Researcher: This site on an acyl carrier protein from Pseudomonadota mixes nonpolar side chains with charged ones, across helices and loops. A binder has to cover the greasy parts without stripping water from charges it cannot pair. Our candidate is a nanobody.

The target sequence is: MEQVIDKALSDEAIVALLKRAYQFAKPEQADAAGRLTLDSTVESLGIDSLAALEMSGFVEEELDLHFQDDELVAIRSMRDLATLMRKHLDRRH

The starting nanobody is: QVQLVESGGGLVQPGRSLRLSCAASGYTRRLGLVAWYRQAPGKQRELVASIILSDITNYADSVKGRFTISRDNGKNTVYLQMNSLKPEDTAVYYCNVVGRGYWGQGTQVTVSS

In silico complex, binder last:
Amino acid sequence: MEQVIDKALSDEAIVALLKRAYQFAKPEQADAAGRLTLDSTVESLGIDSLAALEMSGFVEEELDLHFQDDELVAIRSMRDLATLMRKHLDRRH
Amino acid sequence: QVQLVESGGGLVQPGRSLRLSCAASGYTRRLGLVAWYRQAPGKQRELVASIILSDITNYADSVKGRFTISRDNGKNTVYLQMNSLKPEDTAVYYCNVVGRGYWGQGTQVTVSS
Repeated sequence: MEQVIDKALSDEAIVALLKRAYQFAKPEQADAAGRLTLDSTVESLGIDSLAALEMSGFVEEELDLHFQDDELVAIRSMRDLATLMRKHLDRRH
Repeated sequence: QVQLVESGGGLVQPGRSLRLSCAASGYTRRLGLVAWYRQAPGKQRELVASIILSDITNYADSVKGRFTISRDNGKNTVYLQMNSLKPEDTAVYYCNVVGRGYWGQGTQVTVSS
């Protein structure tokens, strides 16, 4: 796939998806979900291990992806997660 | 065996509309990220529009306001509604399940007087 694939999911679409994933994992945190950006950190969003599993599972279902455990433990920010999402979307079967 | 089938292309006059469909068969789960691409003769294939399972969409600037991507949650089918067609929209249109490598054969859209 040429460079056309890297535009299939824009930064704006990724942020919209991550806001939904965060709200799924932390439904009482609507204000924090609304302020989420790619620069938001796992720590600043209060994402514990359960929320991380719920967020990653939400993203996996929405995009039909599967993340490896070692990839997930490396995530420290929403930008790291966006990079991982794009890496998997660039792969061919 | 997974197959994607595009349909709905044709020859139309400028200003008219077409609706493309991308139907998946042999696919046992919901389609994730689906994109329509187009390729005109002598040009590179370009993204037209994309949609994910929760209906977040993205559009190329050249088609915003004229084209609408949608999906039917129960039928593993994605649609591209193309309004106000211009000669510049002439291309073969392909659908693709992004990240899975599934492509259709393409459907020709020709916009000409």

Numbering runs sequentially along each chain, with no antibody scheme. How do the two meet?

Modeller: Every structure and binding effect here is a computed prediction, and none is an experimental measurement. The binder's CDR2 lies against the target's helical residues, including L17, R20, E62 and L63. CDR1 and CDR3 reach the target's loop residue D64 and helical L89, while the framework meets the loop near the target's N-terminus.

Researcher: With the starting design as the incumbent, the one to beat, what do I56V in CDR2 and V98L in CDR3 do?

Modeller: That mutant is predicted to bind far worse. The binder's I56 rests on target A13, A16, L17 and R20, and V98 on target A8 and L89. The mutant has no reliable pose. Shortening one side chain may leave a gap, and lengthening the other may crowd its neighbors, but their effects cannot be separated.

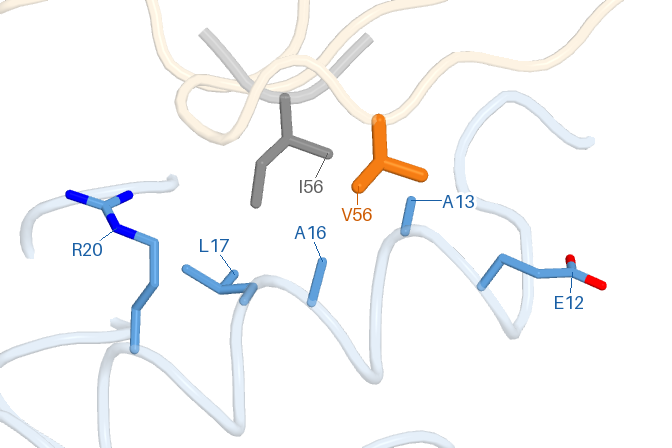
I56V beside target A13, A16, L17 and R20, with the old side chain gray, the new one orange and target residues blue. Each close-up shows one of several predicted models, with close polar atoms joined by dashes; some don't hold up in repeat predictions, and the text doesn't count them.

Researcher: What about L33F in CDR1?

Modeller: It is computed to be unfavorable. The leucine fits against target A8 and L89, and with phenylalanine the binder cannot be placed with confidence. Both are nonpolar, so the likelier trouble is the size and rigidity of the ring.

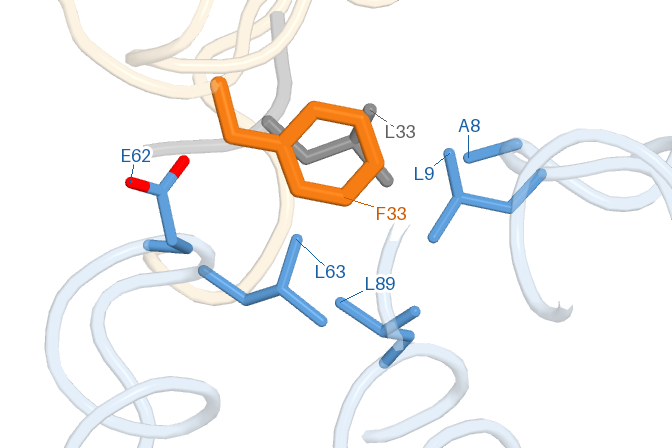
L33F with target A8, L9, L63 and L89.

Researcher: And L53F with S54A, both in CDR2?

Modeller: The predicted effect is neutral, so the incumbent stays. L53 lies on target E62, and phenylalanine extends that contact to target L17, R20 and F58. Alanine, however, gives up serine's hydrogen bonds to target R20 and E62, and other contacts disappear, including binder Y27's bond to target D64. Gains and losses may cancel.

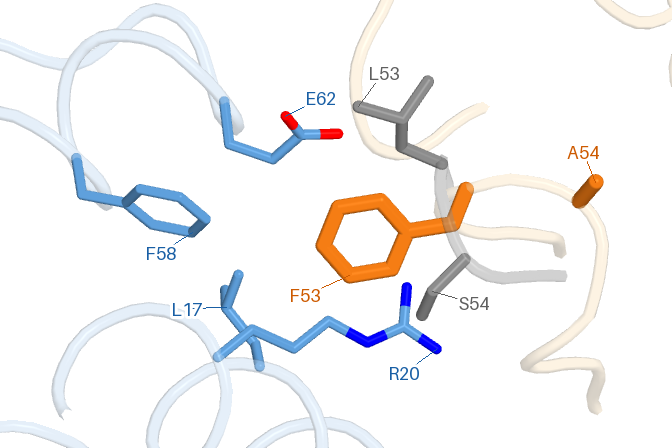
L53F and S54A near target L17, R20, F58 and E62, with the old binder laid onto the new pose.

Researcher: Suppose N58R in CDR2 comes with G99K in CDR3.

Modeller: The predicted effect is strongly negative. N58 hydrogen-bonds to the backbone of target K7, while G99 only grazes target H88, L89, R91 and H93. No dependable arrangement emerges for the mutant. Long cationic side chains may be hard to accommodate at either position.

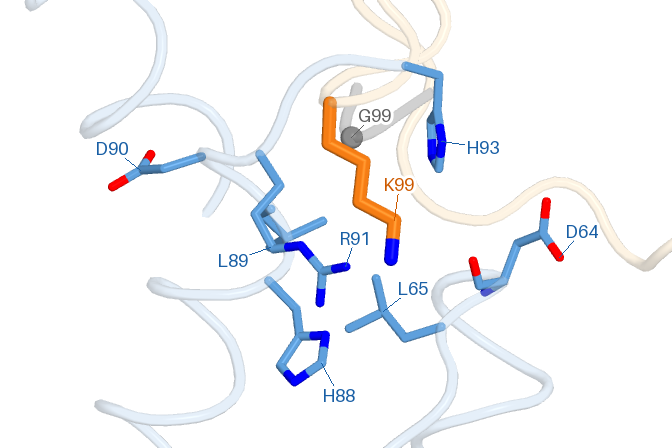
G99K laid onto the earlier pose, near target D64, L65, H88 and L89.

Researcher: How does G32K in CDR1 fare alongside I52H in CDR2?

Modeller: The pair is computed to be highly unfavorable. G32 sits at the edge of target E62, L63 and D64, and I52 presses against target L17 and L63. The mutant's contacts are uncertain. Adding a long side chain and a ring so near the same stretch of target may overcrowd it.

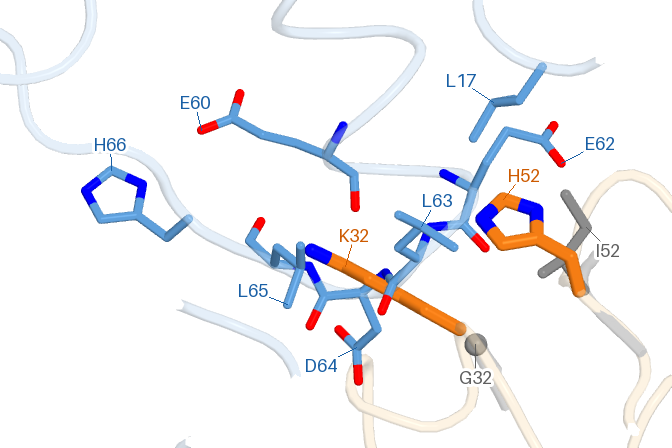
I52H and G32K laid onto the earlier pose, with target L17, E62, L63 and D64.

Researcher: What happens with N58K alone?

Modeller: It is predicted to bind much worse, with no trustworthy pose. Asparagine's short amide bonds to the backbone of target K7, and lysine probably cannot reproduce that geometry. This fits the earlier arginine mutant, and here the loss belongs to position 58 alone.

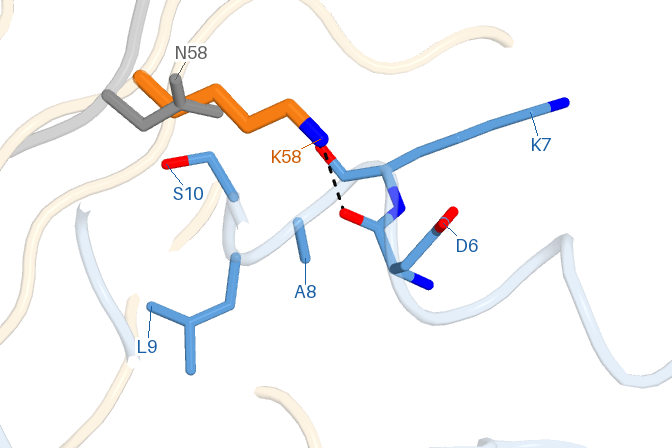
N58K beside target D6, K7, A8, L9 and S10.

Researcher: Take S54Q in CDR2 with G101R in CDR3.

Modeller: Predicted binding is about unchanged, and neither mutation is kept. Glutamine loses serine's bonds to target R20 and E62, while arginine settles against target H93, which glycine hardly reaches. The pose shifts: binder R30 gains a salt bridge to target E62, but binder L33 and V98 leave target L89. It looks like an even trade.

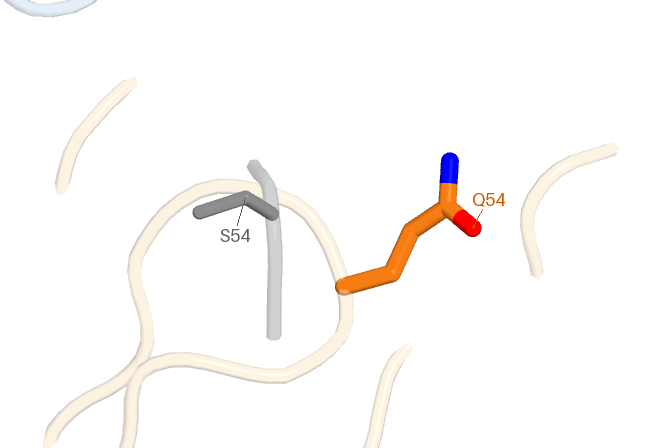
S54Q with the old binder laid onto the new pose and no target residue near enough to draw.

Researcher: What if the mutations are G32H and I52K?

Modeller: That combination is predicted to bind worse. It replaces the glycine skirting target E62, L63 and D64 and the isoleucine covering target L17 and L63, and the mutant's placement is unresolved. Bulk at 32 or a long charged chain at 52 could each be responsible.

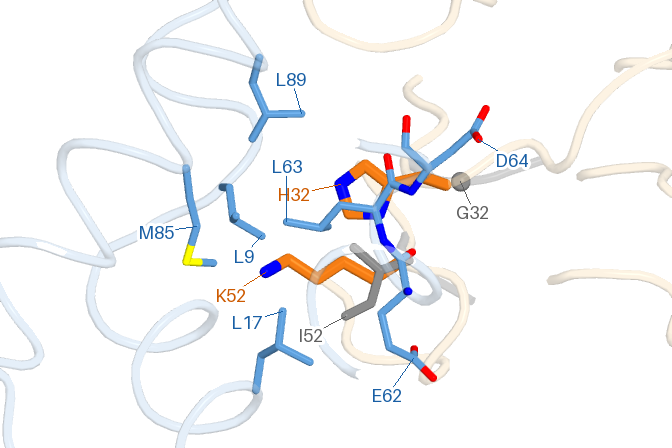
I52K and G32H laid onto the earlier pose, among target L9, L17, E62, L63 and D64.

Researcher: How about R29I in CDR1?

Modeller: It is computed to be roughly neutral, and arginine stays. R29 lies against target D64 and forms a salt bridge with it, whereas isoleucine finds no lasting contact. Binder Y27's bond to target D64 and binder S54's to target R20 also go. The contacts don't explain why this costs so little, though salt bridges open to water often contribute modestly.

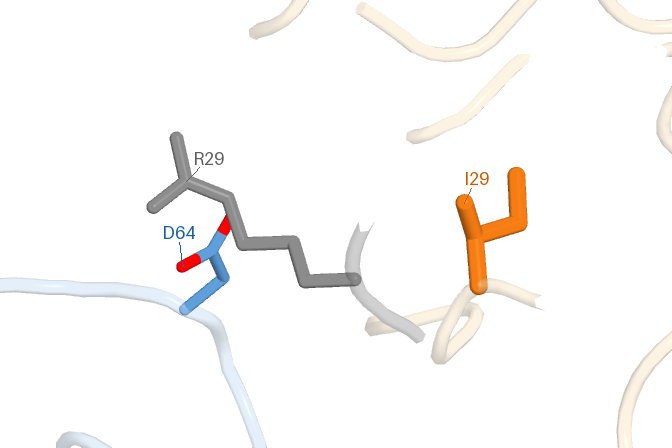
R29I next to target D64.

Researcher: And G32A with N96R in CDR3?

Modeller: This mutant is predicted to bind about as well as the incumbent, so it is set aside. Alanine turns glycine's glancing approach into packing against target L63 and D64. N96 has no stable partner, and arginine only brushes target I5. Binder Y37 gains a bond to the backbone of target D6, while binder R100 loses its bond to the backbone of target D64. A small side chain seems to fit at 32.

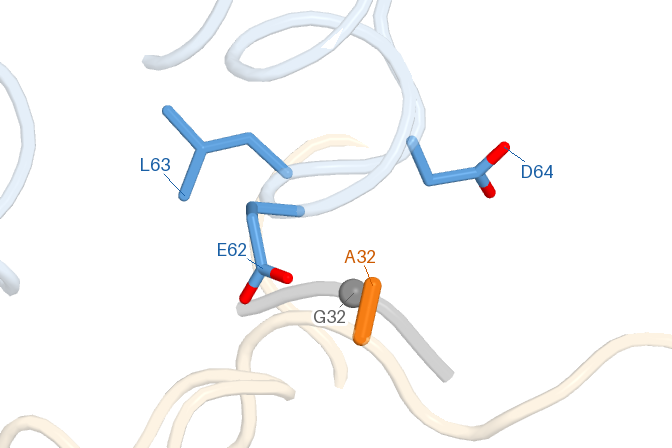
G32A with target E62, L63 and D64.

Researcher: What does V98Y do?

Modeller: Its predicted effect is negative. Valine nestles against target A8 and L89, and the tyrosine mutant has no convincing pose. Together with the mutant carrying V98L, this suggests limited room for anything larger than valine.

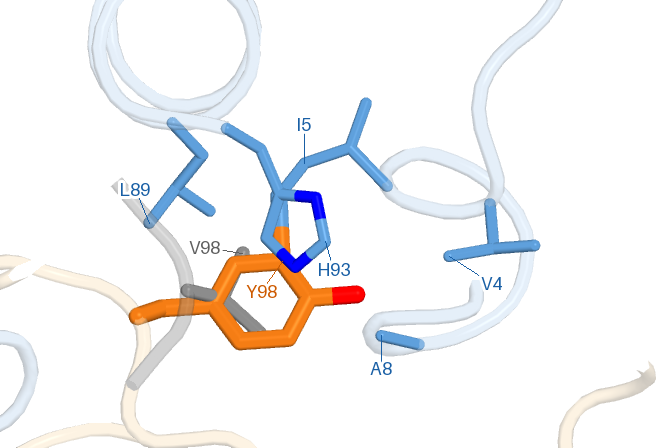
V98Y near target V4, I5, A8, L89 and H93.

Researcher: Consider L33F combined with L53Y.

Modeller: Together they are computed to be unfavorable. Binder L33 contacts target A8 and L89, and binder L53 contacts target E62, but where the rings would sit is unclear. L33F is unfavorable by itself, so the result says little against tyrosine at 53.

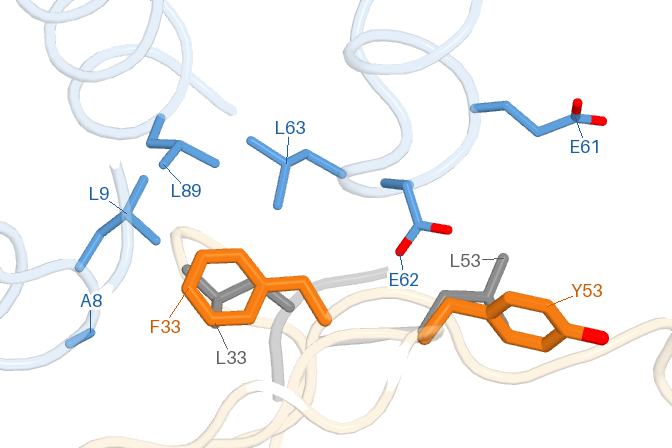
L33F and L53Y with target A8, L9, E61, E62, L63 and L89.

Researcher: What about R30S in CDR1 with R100K in CDR3?

Modeller: This mutant is predicted to bind better and becomes the incumbent. R30 scarcely reaches target D64, and serine has no persistent contact. Lysine at 100 does what arginine does, lying against target D64, pairing with its charge and hydrogen-bonding to its backbone. The contacts don't account for the gain, and neither mutation can be credited alone.

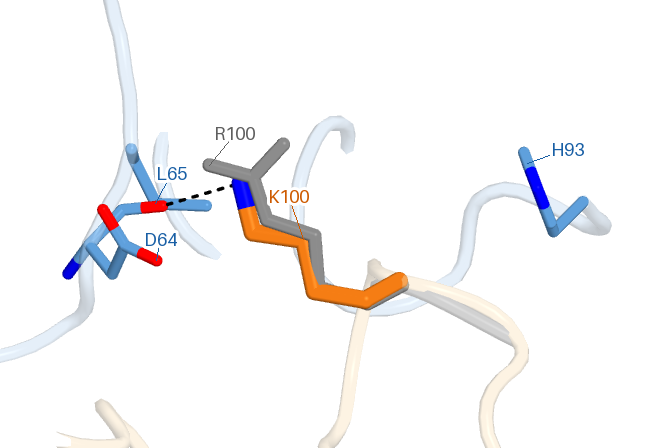
R100K beside target D64, L65 and H93.

Researcher: With S30 and K100 carried forward, what does I52N do?

Modeller: The predicted effect is sharply negative. Isoleucine lies on target L17 and L63, and with asparagine no well-defined complex appears. The two are not far apart in size, so the amide may be a poor match here, or isoleucine's branching next to the backbone may matter.

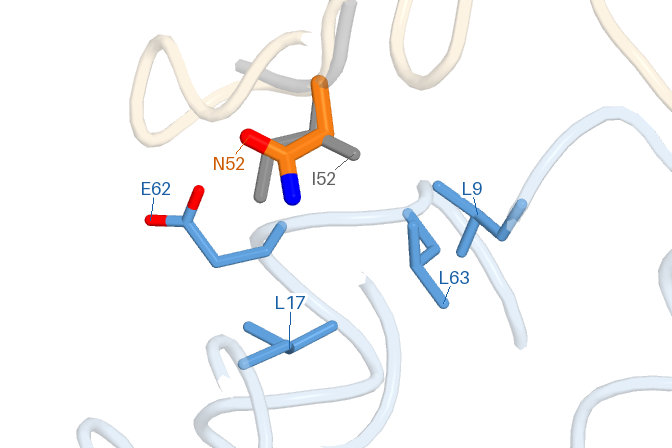
I52N laid onto the earlier pose, with target L9, L17, E62 and L63.

Researcher: And G99S in CDR3?

Modeller: It is computed to be favorable and joins the incumbent. Glycine only skims target H88, L89 and R91, whereas serine sits against target D64 and hydrogen-bonds to its side chain and backbone. Binder K100 gives up its packing and backbone bond there, while framework Y37 and W103 gain packing on target D6 and I5, respectively. A small side chain may fill space or steady the loop, so the hydrogen bonds need not be the cause.

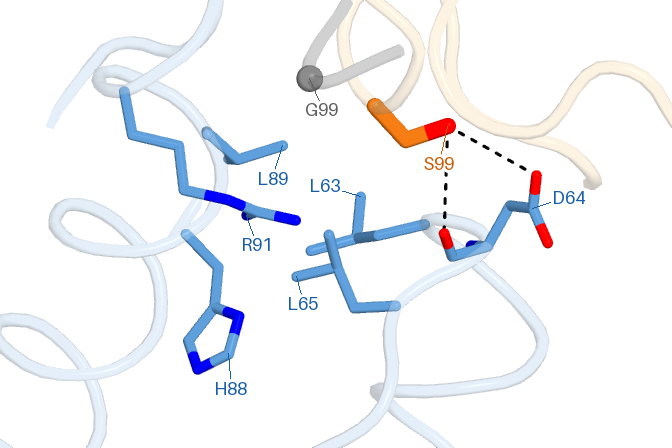
G99S among target L63, D64, L65, H88, L89 and R91.

Researcher: On that background, how do G32P and I52T fare?

Modeller: The mutant is predicted to bind far better, and both mutations are kept. Proline rests against target L63 and D64, which glycine only grazes. I52, lying on target E62 and L63 in the previous incumbent, gives way to a threonine that hydrogen-bonds to E62. Binder R29 gains packing, a backbone bond and a salt bridge with target E61. Some contacts go, including binder D55's salt bridge to target R20 and binder S99's bond to the target's D64 side chain. Proline may stiffen CDR1, and threonine keeps isoleucine's branching while adding a hydroxyl, but neither contribution is isolated.

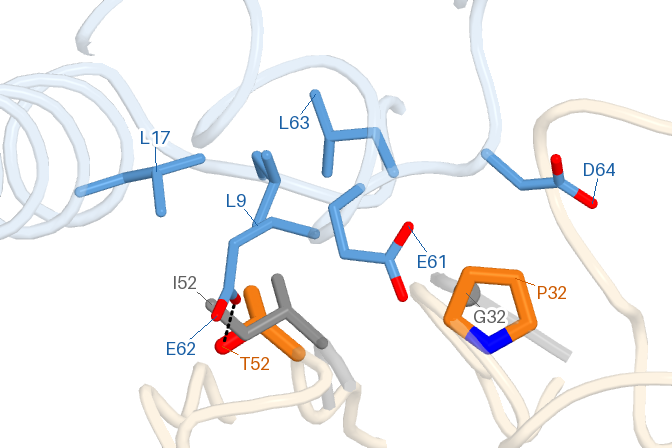
I52T and G32P with target L17, E61, E62, L63 and D64.

Researcher: From there, what about T52E with I56L?

Modeller: They are computed to be very unfavorable. Threonine's bond to target E62 is replaced by a glutamate that touches target L9 and pairs with target R20, but also brings negative charge close to E62. Leucine at 56 loses isoleucine's seat on target A13, A16 and L17 and hardly reaches R20. Repulsion and lost packing could both contribute.

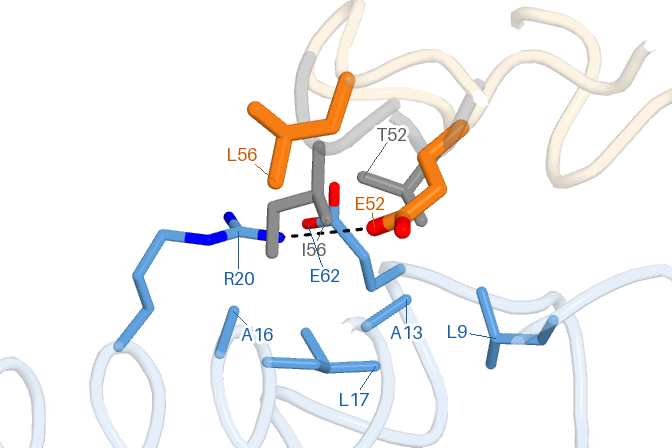
T52E and I56L with target L9, A13, A16, L17, R20 and E62.

Researcher: What does P32K do by itself?

Modeller: It is predicted to bind far worse. Lysine retains proline's contact with target L63 and D64, extends to E61 and E62, and forms a salt bridge and a backbone bond with E61. However, binder R29 loses its packing and backbone bond there, and binder Y27 loses its bond to target D64. Lysine may merely displace a neighbor while sacrificing proline's rigidity, so a well-connected side chain can be misleading.

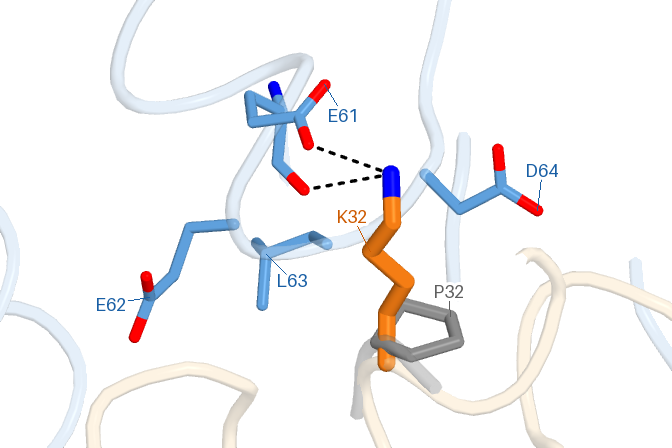
P32K beside target E61, E62, L63 and D64.

Researcher: And S99A?

Modeller: The predicted effect is negligible, and serine stays. In the incumbent, S99 hydrogen-bonds to the backbone of target L63 and D64 and leans on target L65. Alanine keeps only the L65 contact, which suggests that having a small side chain matters more than the hydroxyl.

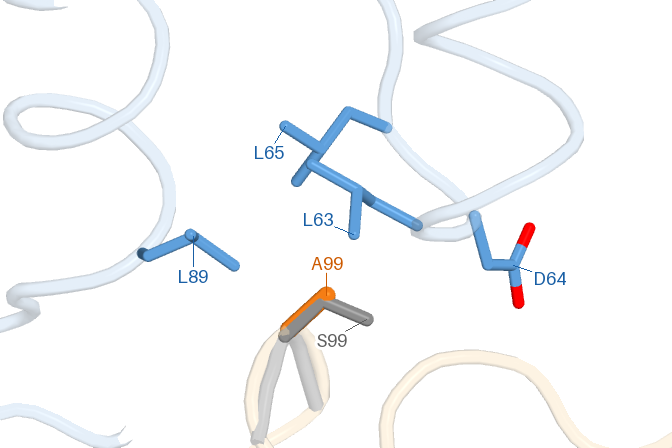
S99A with target L63, D64, L65 and L89.

Researcher: Which design comes out best overall?

Modeller: The one carrying R30S, G32P, I52T, G99S and R100K. It is predicted to bind far better than the starting nanobody, and its interface is modelled with confidence.

Its sequence is: QVQLVESGGGLVQPGRSLRLSCAASGYTRSLPLVAWYRQAPGKQRELVASITLSDITNYADSVKGRFTISRDNGKNTVYLQMNSLKPEDTAVYYCNVVSKGYWGQGTQVTVSS

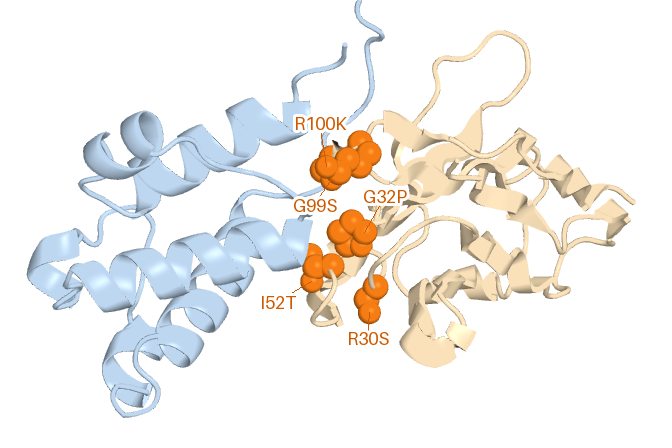
The whole final complex, with the target pale blue, the binder pale orange and side chains that differ from the start as orange spheres.

Researcher: So what does this target want from a binder?

Modeller: The predictions favor closely fitted aliphatic side chains on the nonpolar patches: binder L33 on target L9, L63 and L89, binder V98 on target A8 and L89, and binder I56 along the target helix from A13 to R20. The binder's Y37, L47, S50 and W103 cover the target's N-terminal loop.

Against the target's acidic stretch from E61 to D64, they favor compact binder residues: proline at 32 together with threonine at 52, and serine or alanine at 99. Binder R29 and K100 supply countercharge, and binder S54 bonds to target R20 and E62, although 29 and 54 tolerate change in the starting background.

They disfavor aromatic bulk at binder positions 33 and 98, lysine at 32 or in place of N58, and asparagine at 52. Charged residues at 52 and replacements for I56 also look risky, though that evidence comes only from paired mutations. Acidic as this site is, the predictions favor a close fit over extra positive charge.